# Designing a minibinder against an HNH endonuclease motif protein

A surface that mixes exposed hydrocarbon with charges of both signs is awkward to bind. A partner has to cover the greasy parts without burying a charge that has nothing to pair with. That is the problem at this site on an HNH endonuclease signature motif containing protein from Burkholderiaceae, where arginines, acids and histidines lie among valines, leucines and a tyrosine.

The structures and outcomes described here all come from computation, and no affinity is measured.

Target sequence: MSVEVRQEQPAFRKAVFEAYGRRCAVSGCDIPEVLEAAHLRGRNWRSGHNAATDGILLRRDLHTLYDRELLELSDGFARFSPRVAHHYAHLEGVSTR

Starting binder, 63 residues: MKFDYDFSIKNREFESDLEYLEESRELLKYLIKENGGKMSKRDLKDFKFLVDFLRNEIKEKLQ

Backbone model:
Amino acid sequence: MSVEVRQEQPAFRKAVFEAYGRRCAVSGCDIPEVLEAAHLRGRNWRSGHNAATDGILLRRDLHTLYDRELLELSDGFARFSPRVAHHYAHLEGVSTR
Amino acid sequence: MKFDYDFSIKNREFESDLEYLEESRELLKYLIKENGGKMSKRDLKDFKFLVDFLRNEIKEKLQ
Repeated sequence: MSVEVRQEQPAFRKAVFEAYGRRCAVSGCDIPEVLEAAHLRGRNWRSGHNAATDGILLRRDLHTLYDRELLELSDGFARFSPRVAHHYAHLEGVSTR
Repeated sequence: MKFDYDFSIKNREFESDLEYLEESRELLKYLIKENGGKMSKRDLKDFKFLVDFLRNEIKEKLQ
């Protein structure tokens, strides 16, 4: 497995960006340098999950929290772990659609 | 430094966390210097929180 294959695939990134209007699904941030196409839990690119419906567009900090299970998105709303909730109160409960 | 990649590896090894911290720090510097205020003050605080969070996790792994 090469490093390039482990990085965000260009086609996946493009599809997720288009599906989310080039904005973070939680924060609304539209600065492309900080946006990442995150795989939804249970969806990984090695298993063939590389369509837009397999991902969500997240600002890098929120993507990190999601991957570390400090941010949950499974019910369509952003829910933050108590470990970080004091900082992210401004985003708690926002709809991801 | 490239900011256009995504690490899909969960439970990263310590060296990977350090690389991610370094890249996040460089991106924060870029946003402060080059973004000209396009990123809101709230967004910058959130990004700084990420940098601080990563630094603390690495520090705790070293202890």

The binder has two helices. The first lies across target I31, E33, V34 and R60. The second offers D43 and D46 to target R59, F49 to target V84, H87 and Y88, and F53 to target R68 and L70. Every change is to the binder, and each variant is compared with the working design, the best so far.

## 1. D6S + N35H

With D6S + N35H, computed binding goes up. Binder N35 only grazes target I31, whereas the histidine ring rests against it, plausibly covering that nonpolar side chain better. Position 6 gives up a marginal contact with target R6. The binder also shifts, bringing its L27 against target R60, so neither change can take sole credit. Both enter the working design.

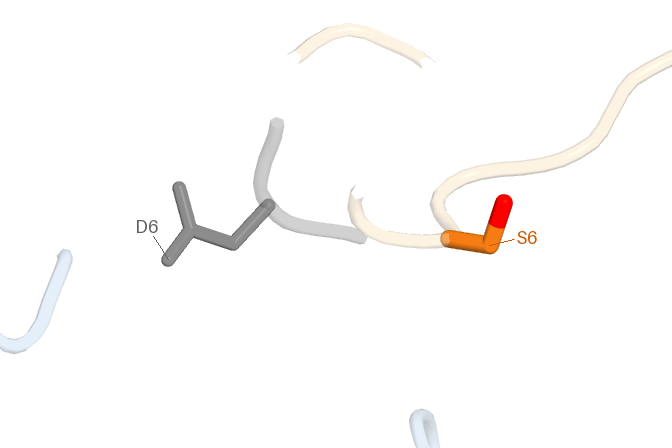
D6S, with the old binder overlaid on the new pose and no target residue near enough to draw; close-ups show old side chains in gray, new ones in orange and target residues in blue. Throughout, dashed lines are the polar contacts of just the one model drawn; the text counts only contacts that most of the models share.

## 2. S24N + K38H

S24N + K38H gives a predicted loss. Asparagine keeps the serine's hydrogen bond to target R60, and H38 merely brushes target I31. Some contacts form elsewhere, but binder L27 and Y30 both let go of target E33, which may be the cost. The pair is dropped.

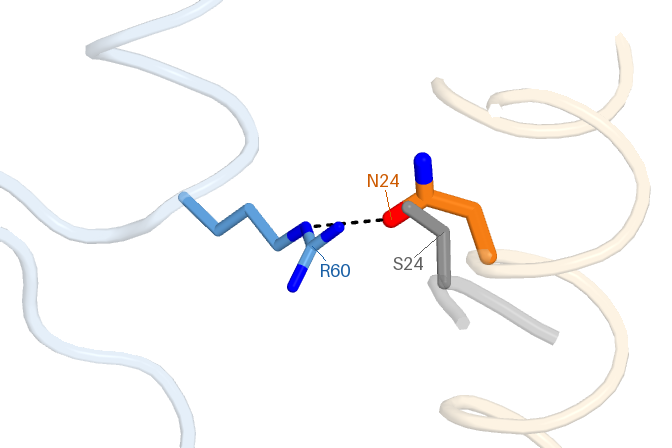
S24N beside target R60.

## 3. F7Q + E57Y

The F7Q + E57Y variant is far less likely to bind, by the model. Position 7 makes no lasting contact either way. At 57, a salt bridge to target R68 becomes a hydrogen bond and ring contact, and in the shifted pose binder L31 leaves target I31. Losing the charge pair could matter, though new salt bridges form elsewhere and F7Q might disturb the binder itself.

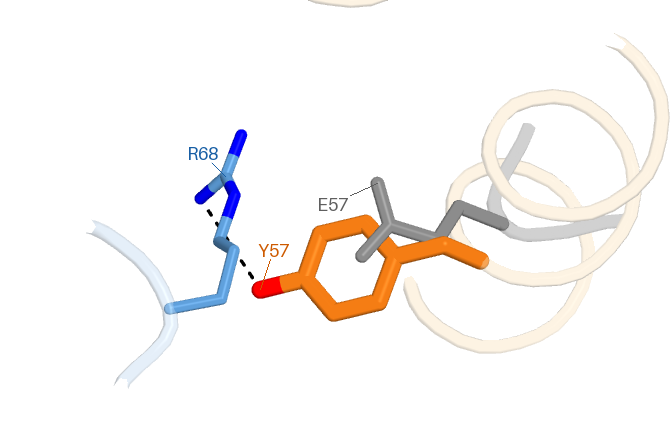
E57Y with target R68.

## 4. E23K + Y30F + D46W

Predicted binding is much weaker for E23K + Y30F + D46W, and the model cannot place the binder reliably. In the working design, E23 pairs with target R60 and Y30 hydrogen-bonds to target E33. Binder D46 pairs with target R59 and hydrogen-bonds to target H87 and H90. The changes reverse a charge, remove a hydroxyl and put a bulky indole into a polar network, and any of these could be responsible.

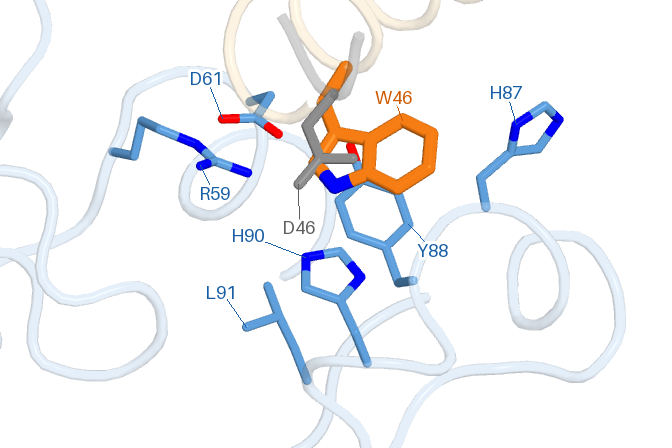
D46W among target R59, D61, H87, Y88, H90 and L91.

## 5. I9P

I9P lowers computed binding. Neither residue holds on to the target, so contacts do not explain the result. Proline lacks the backbone NH that a helix uses for hydrogen bonding, and it may distort the first helix. Isoleucine stays.

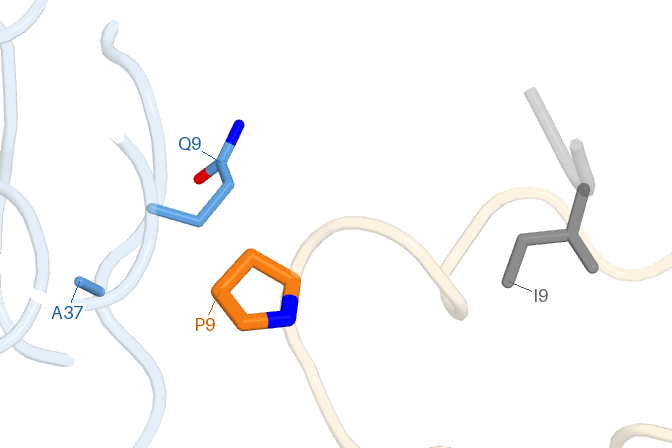
I9P near target Q9 and A37, with the old binder overlaid on the new pose.

## 6. R42L + F49L

A large predicted loss follows R42L + F49L. The binder docks differently, with position 42 moving from target H90 to target I31. L49 still meets target H87 and Y88 but misses V84, which the phenylalanine reaches. Shorter side chains may fail to hold this stretch of the second helix in place, although their effects cannot be separated here.

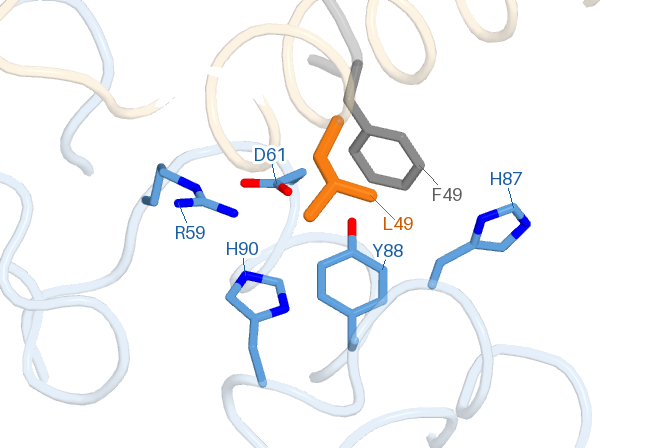
F49L near target R59, D61, H87, Y88 and H90, with the old binder overlaid on the new pose.

## 7. R42Y + F49Y + E57L

For R42Y + F49Y + E57L, predicted binding is weaker. Y42 still lies against target H90, and Y49 keeps target V84, H87 and Y88. L57 touches target R68 but cannot form a salt bridge, and the pose shifts. The loss is smaller than with leucines at 42 and 49, perhaps because the rings preserve those contacts. The working design is unchanged.

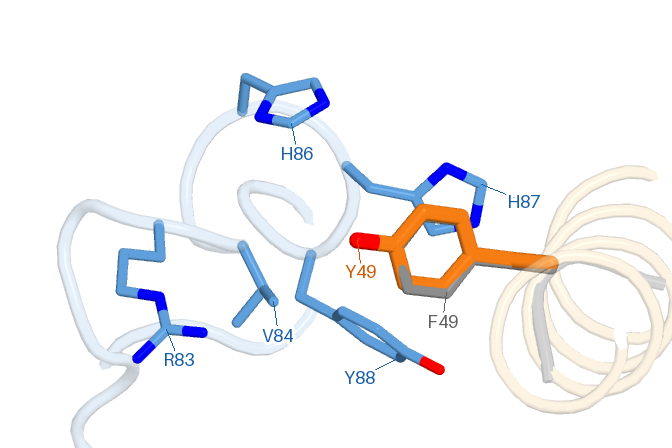
F49Y with target R83, V84, H86, H87 and Y88.

## 8. L27Y

L27Y brings a large predicted gain. The leucine touches target E33, V34 and R60, while the tyrosine contacts only R60 and the binder settles into a new position. Binder D17 now pairs with target R68, binder K10 hydrogen-bonds to the backbone of target H39, and binder Y20 moves from target R60 and T64 to D67. Binder E23 loses its salt bridge to target R60.

An aromatic ring can lie well against arginine, but the benefit may come mainly from reseating the helix. This becomes the working design.

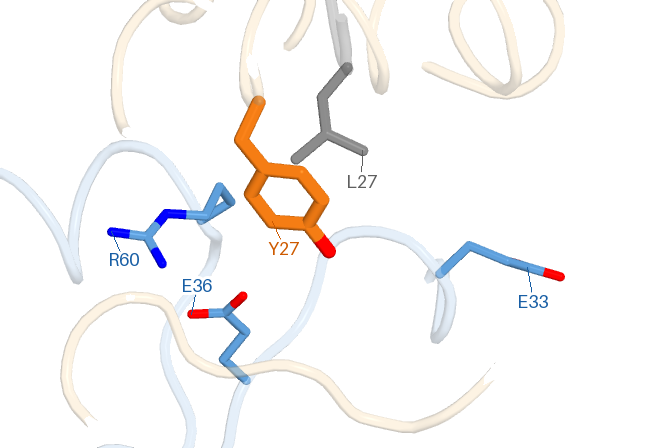
L27Y near target E33, E36 and R60, with the old binder overlaid on the new pose.

## 9. D17N

D17N leaves computed binding about level. The neutral amide reduces the salt bridge with target R68 to a glancing contact, and binder K10 moves from target H39 to W45. That charge pair appears dispensable, perhaps because water competes for it. D17 is retained.

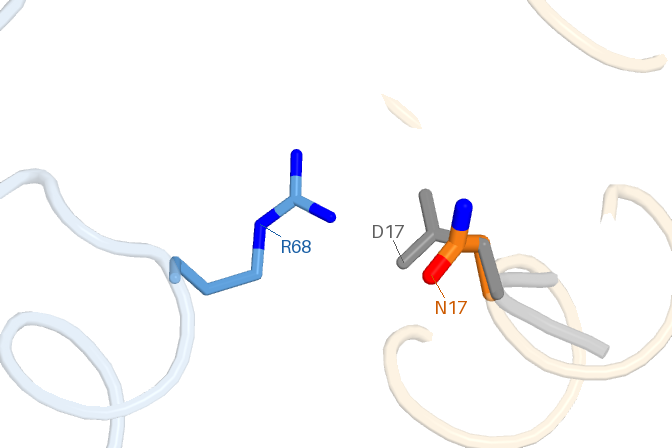
D17N beside target R68.

## 10. Y5H + D46L + L54A

Computed binding falls sharply with Y5H + D46L + L54A. Position 5 stays off the target, and A54 loses the leucine's contact with target T64. L46 touches target H87 and Y88, but gives up the salt bridge to target R59 and the hydrogen bonds to H87, H90 and Y88. As in variant 4, losing the aspartate is a likely cause, though it is not isolated.

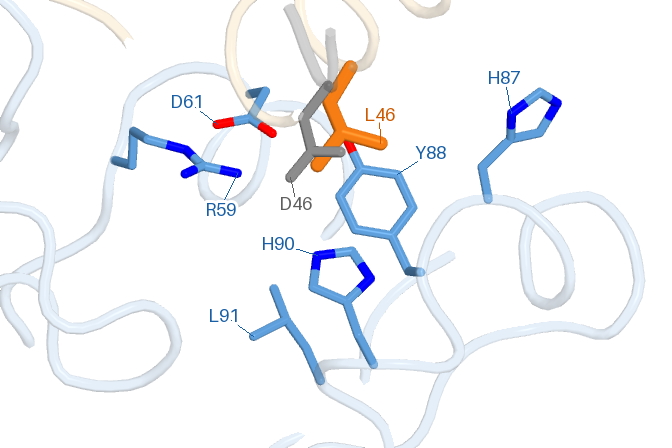
D46L among target R59, D61, H87, Y88, H90 and L91.

## 11. R42Q

R42Q makes the design much less likely to bind, by the model, which finds no dependable placement for it. Binder R42 lies against target H90, and glutamine lacks both its reach and its broad, charged guanidinium group. One of these features probably matters, which also fits the losses in the leucine and tyrosine variants.

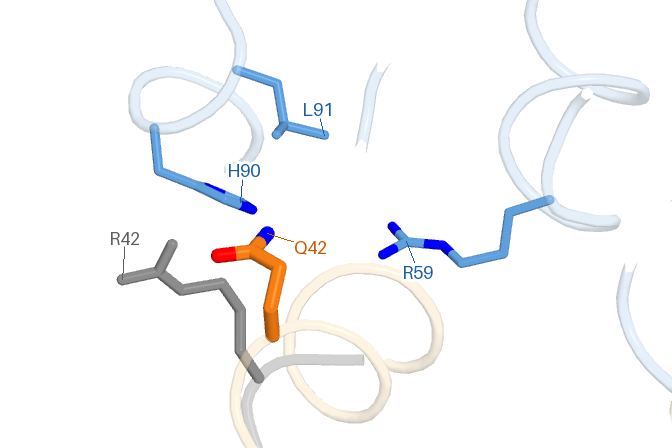
R42Q near target R59, H90 and L91, with the variant overlaid on the earlier pose.

## 12. F47E

F47E makes no appreciable difference to predicted binding. The phenylalanine covers target V34, R59, R60 and D61. Glutamate instead forms a salt bridge with R59 while sitting near the like-charged D61, and binder M39 picks up target V34. These gains and costs may cancel. F47 stays.

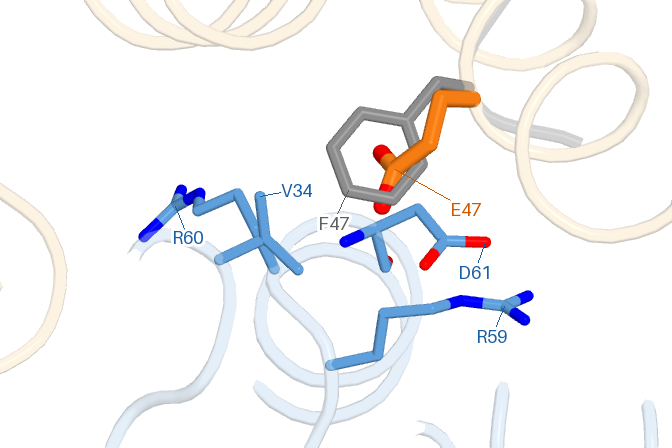
F47E with target V34, R59, R60 and D61.

## 13. I9W

With I9W, computed binding holds roughly steady. In the current pose binder I9 touches target R60, and tryptophan does the same, so the extra bulk seems to add nothing. The hydrogen bond from binder K10 to target H39 disappears without evident cost. The change is not kept.

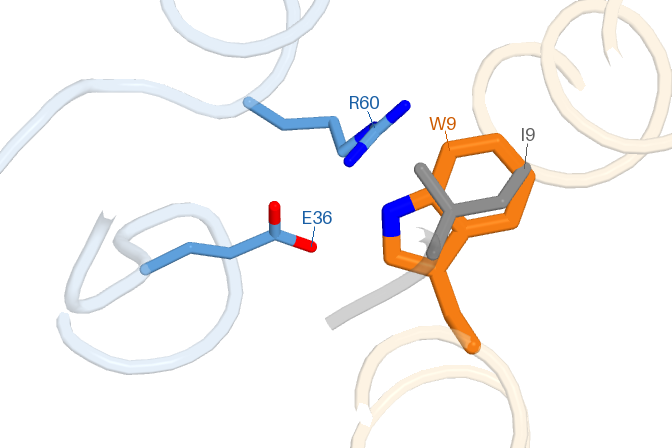
I9W beside target E36 and R60.

## 14. R12K + E13V + Y20F

R12K + E13V + Y20F produces a large predicted loss, with no trustworthy docking arrangement. Binder R12 has no stable partner to lose. Valine, however, cannot make E13's salt bridge to target R46, and phenylalanine cannot make Y20's hydrogen bond to target D67. Valine is also a poor helix former. Which change does the damage is unresolved.

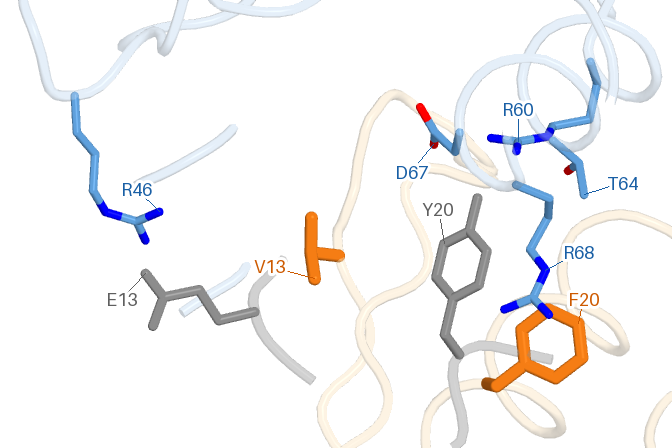
Y20F and E13V with target R46, R60, T64, D67 and R68, with the variant overlaid on the earlier pose.

## 15. I9M

Predicted binding is essentially unchanged by I9M, and isoleucine remains. Methionine only skims target R60, and binder K10 again releases target H39. With tryptophan also tolerated, the earlier proline result looks more like a backbone effect than a need for one particular side chain.

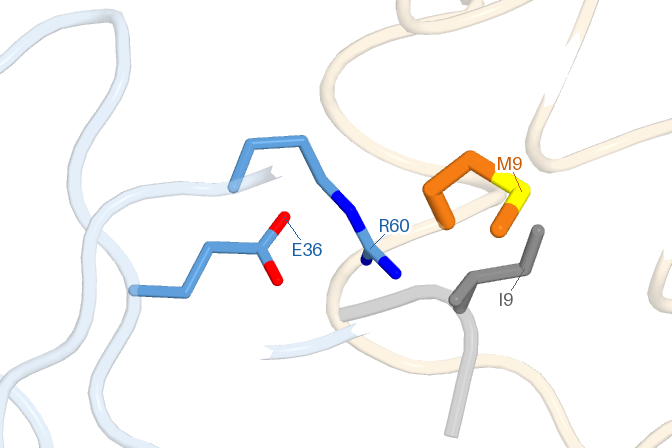
I9M beside target E36 and R60.

## 16. F49V

F49V sends computed binding far down, and the binder's placement becomes uncertain. The F49 ring spans target V84, H87 and Y88, and a short, branched valine probably cannot. This single change supports the reading of variant 6, where leucine misses V84.

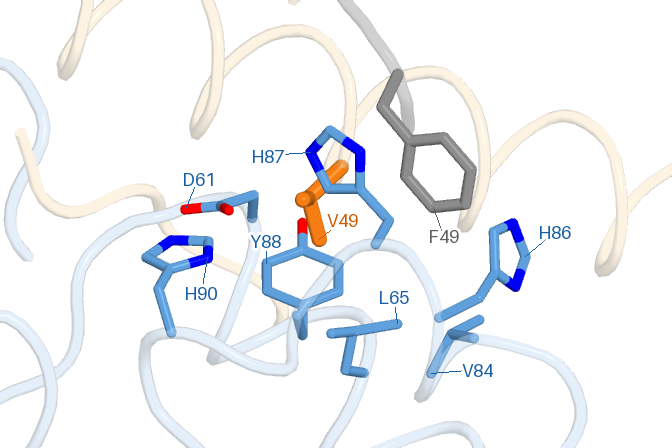
F49V near target D61, L65, V84, H86, H87, Y88 and H90, with the variant overlaid on the earlier pose.

## 17. Y20K + Y27S + L31S

The Y20K + Y27S + L31S variant is more likely to bind, by the model. K20 gives up the tyrosine's contacts with target D67 and R68, and S27 scarcely reaches target R60. S31 trades leucine's nonpolar contacts with target V34 and R60 for a hydrogen bond to R60. As the pose shifts, binder H35 gains target V34 and binder E57 leaves target R68.

Smaller residues at 27 and 31 may let the helix settle differently, so neither tyrosine is indispensable. All three changes are kept, with the credit undivided.

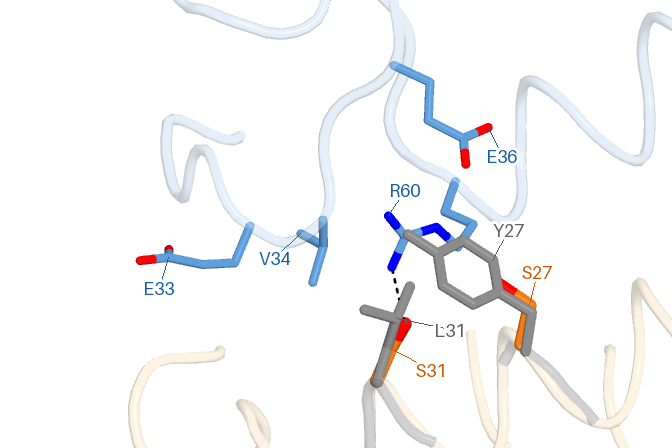
L31S and Y27S with target E33, V34, E36 and R60.

## 18. F53K

Predicted binding is far weaker with F53K, and no reliable complex emerges. Binder F53 covers target L70 and V84. Lysine brings a charge to that nonpolar patch, close to target R68 and R83, so poorer coverage and repulsion may both contribute. F53 stays.

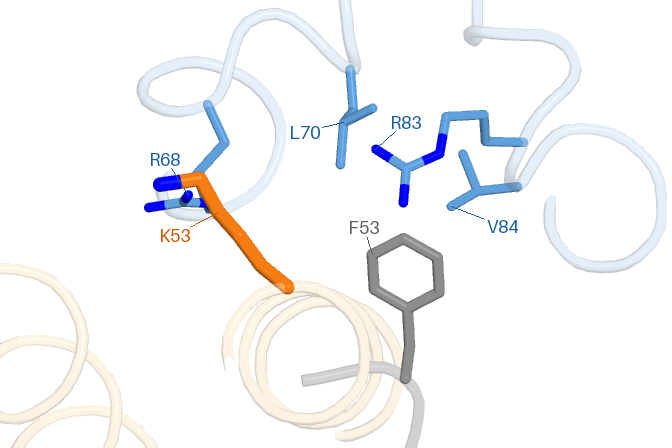
F53K near target R68, L70, R83 and V84, with the variant overlaid on the earlier pose.

## The final design

The best design overall is variant 17, which differs from the start by D6S + Y20K + L27S + L31S + N35H. Its predicted binding is much stronger than the starting binder's, and its interface is modelled with confidence.

Final sequence: MKFDYSFSIKNREFESDLEKLEESRESLKYSIKEHGGKMSKRDLKDFKFLVDFLRNEIKEKLQ

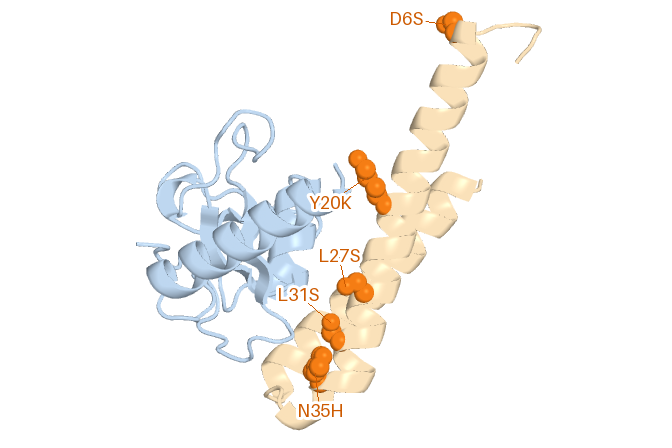
The final complex, with the target in pale blue, the binder in pale orange and side chains that differ from the start as orange spheres.

## What this target wants

The predictions favor keeping the binding face of the second helix. Single changes give the clearest evidence for arginine at 42 against target H90, an aromatic ring at 49 across target V84, H87 and Y88, and a large nonpolar side chain at 53 over target L70 and V84. Combined changes suggest that 46 should remain aspartate, pairing with target R59 and hydrogen-bonding to the nearby histidines. Binder D43 and L50 also contact the target but are untested.

The first helix appears more adaptable. In the best model, S31 hydrogen-bonds to target R60, L28 lies against target R60 and D61, and H35 covers target E33 and V34. Binder positions 9, 17 and 47 tolerate the non-proline replacements tried, with no predicted gain.

The predictions argue against shortening 42 or 49, putting a positive charge at 53, making 46 hydrophobic or introducing proline at 9. Variants that replace E57 also fare worse, though always alongside other changes.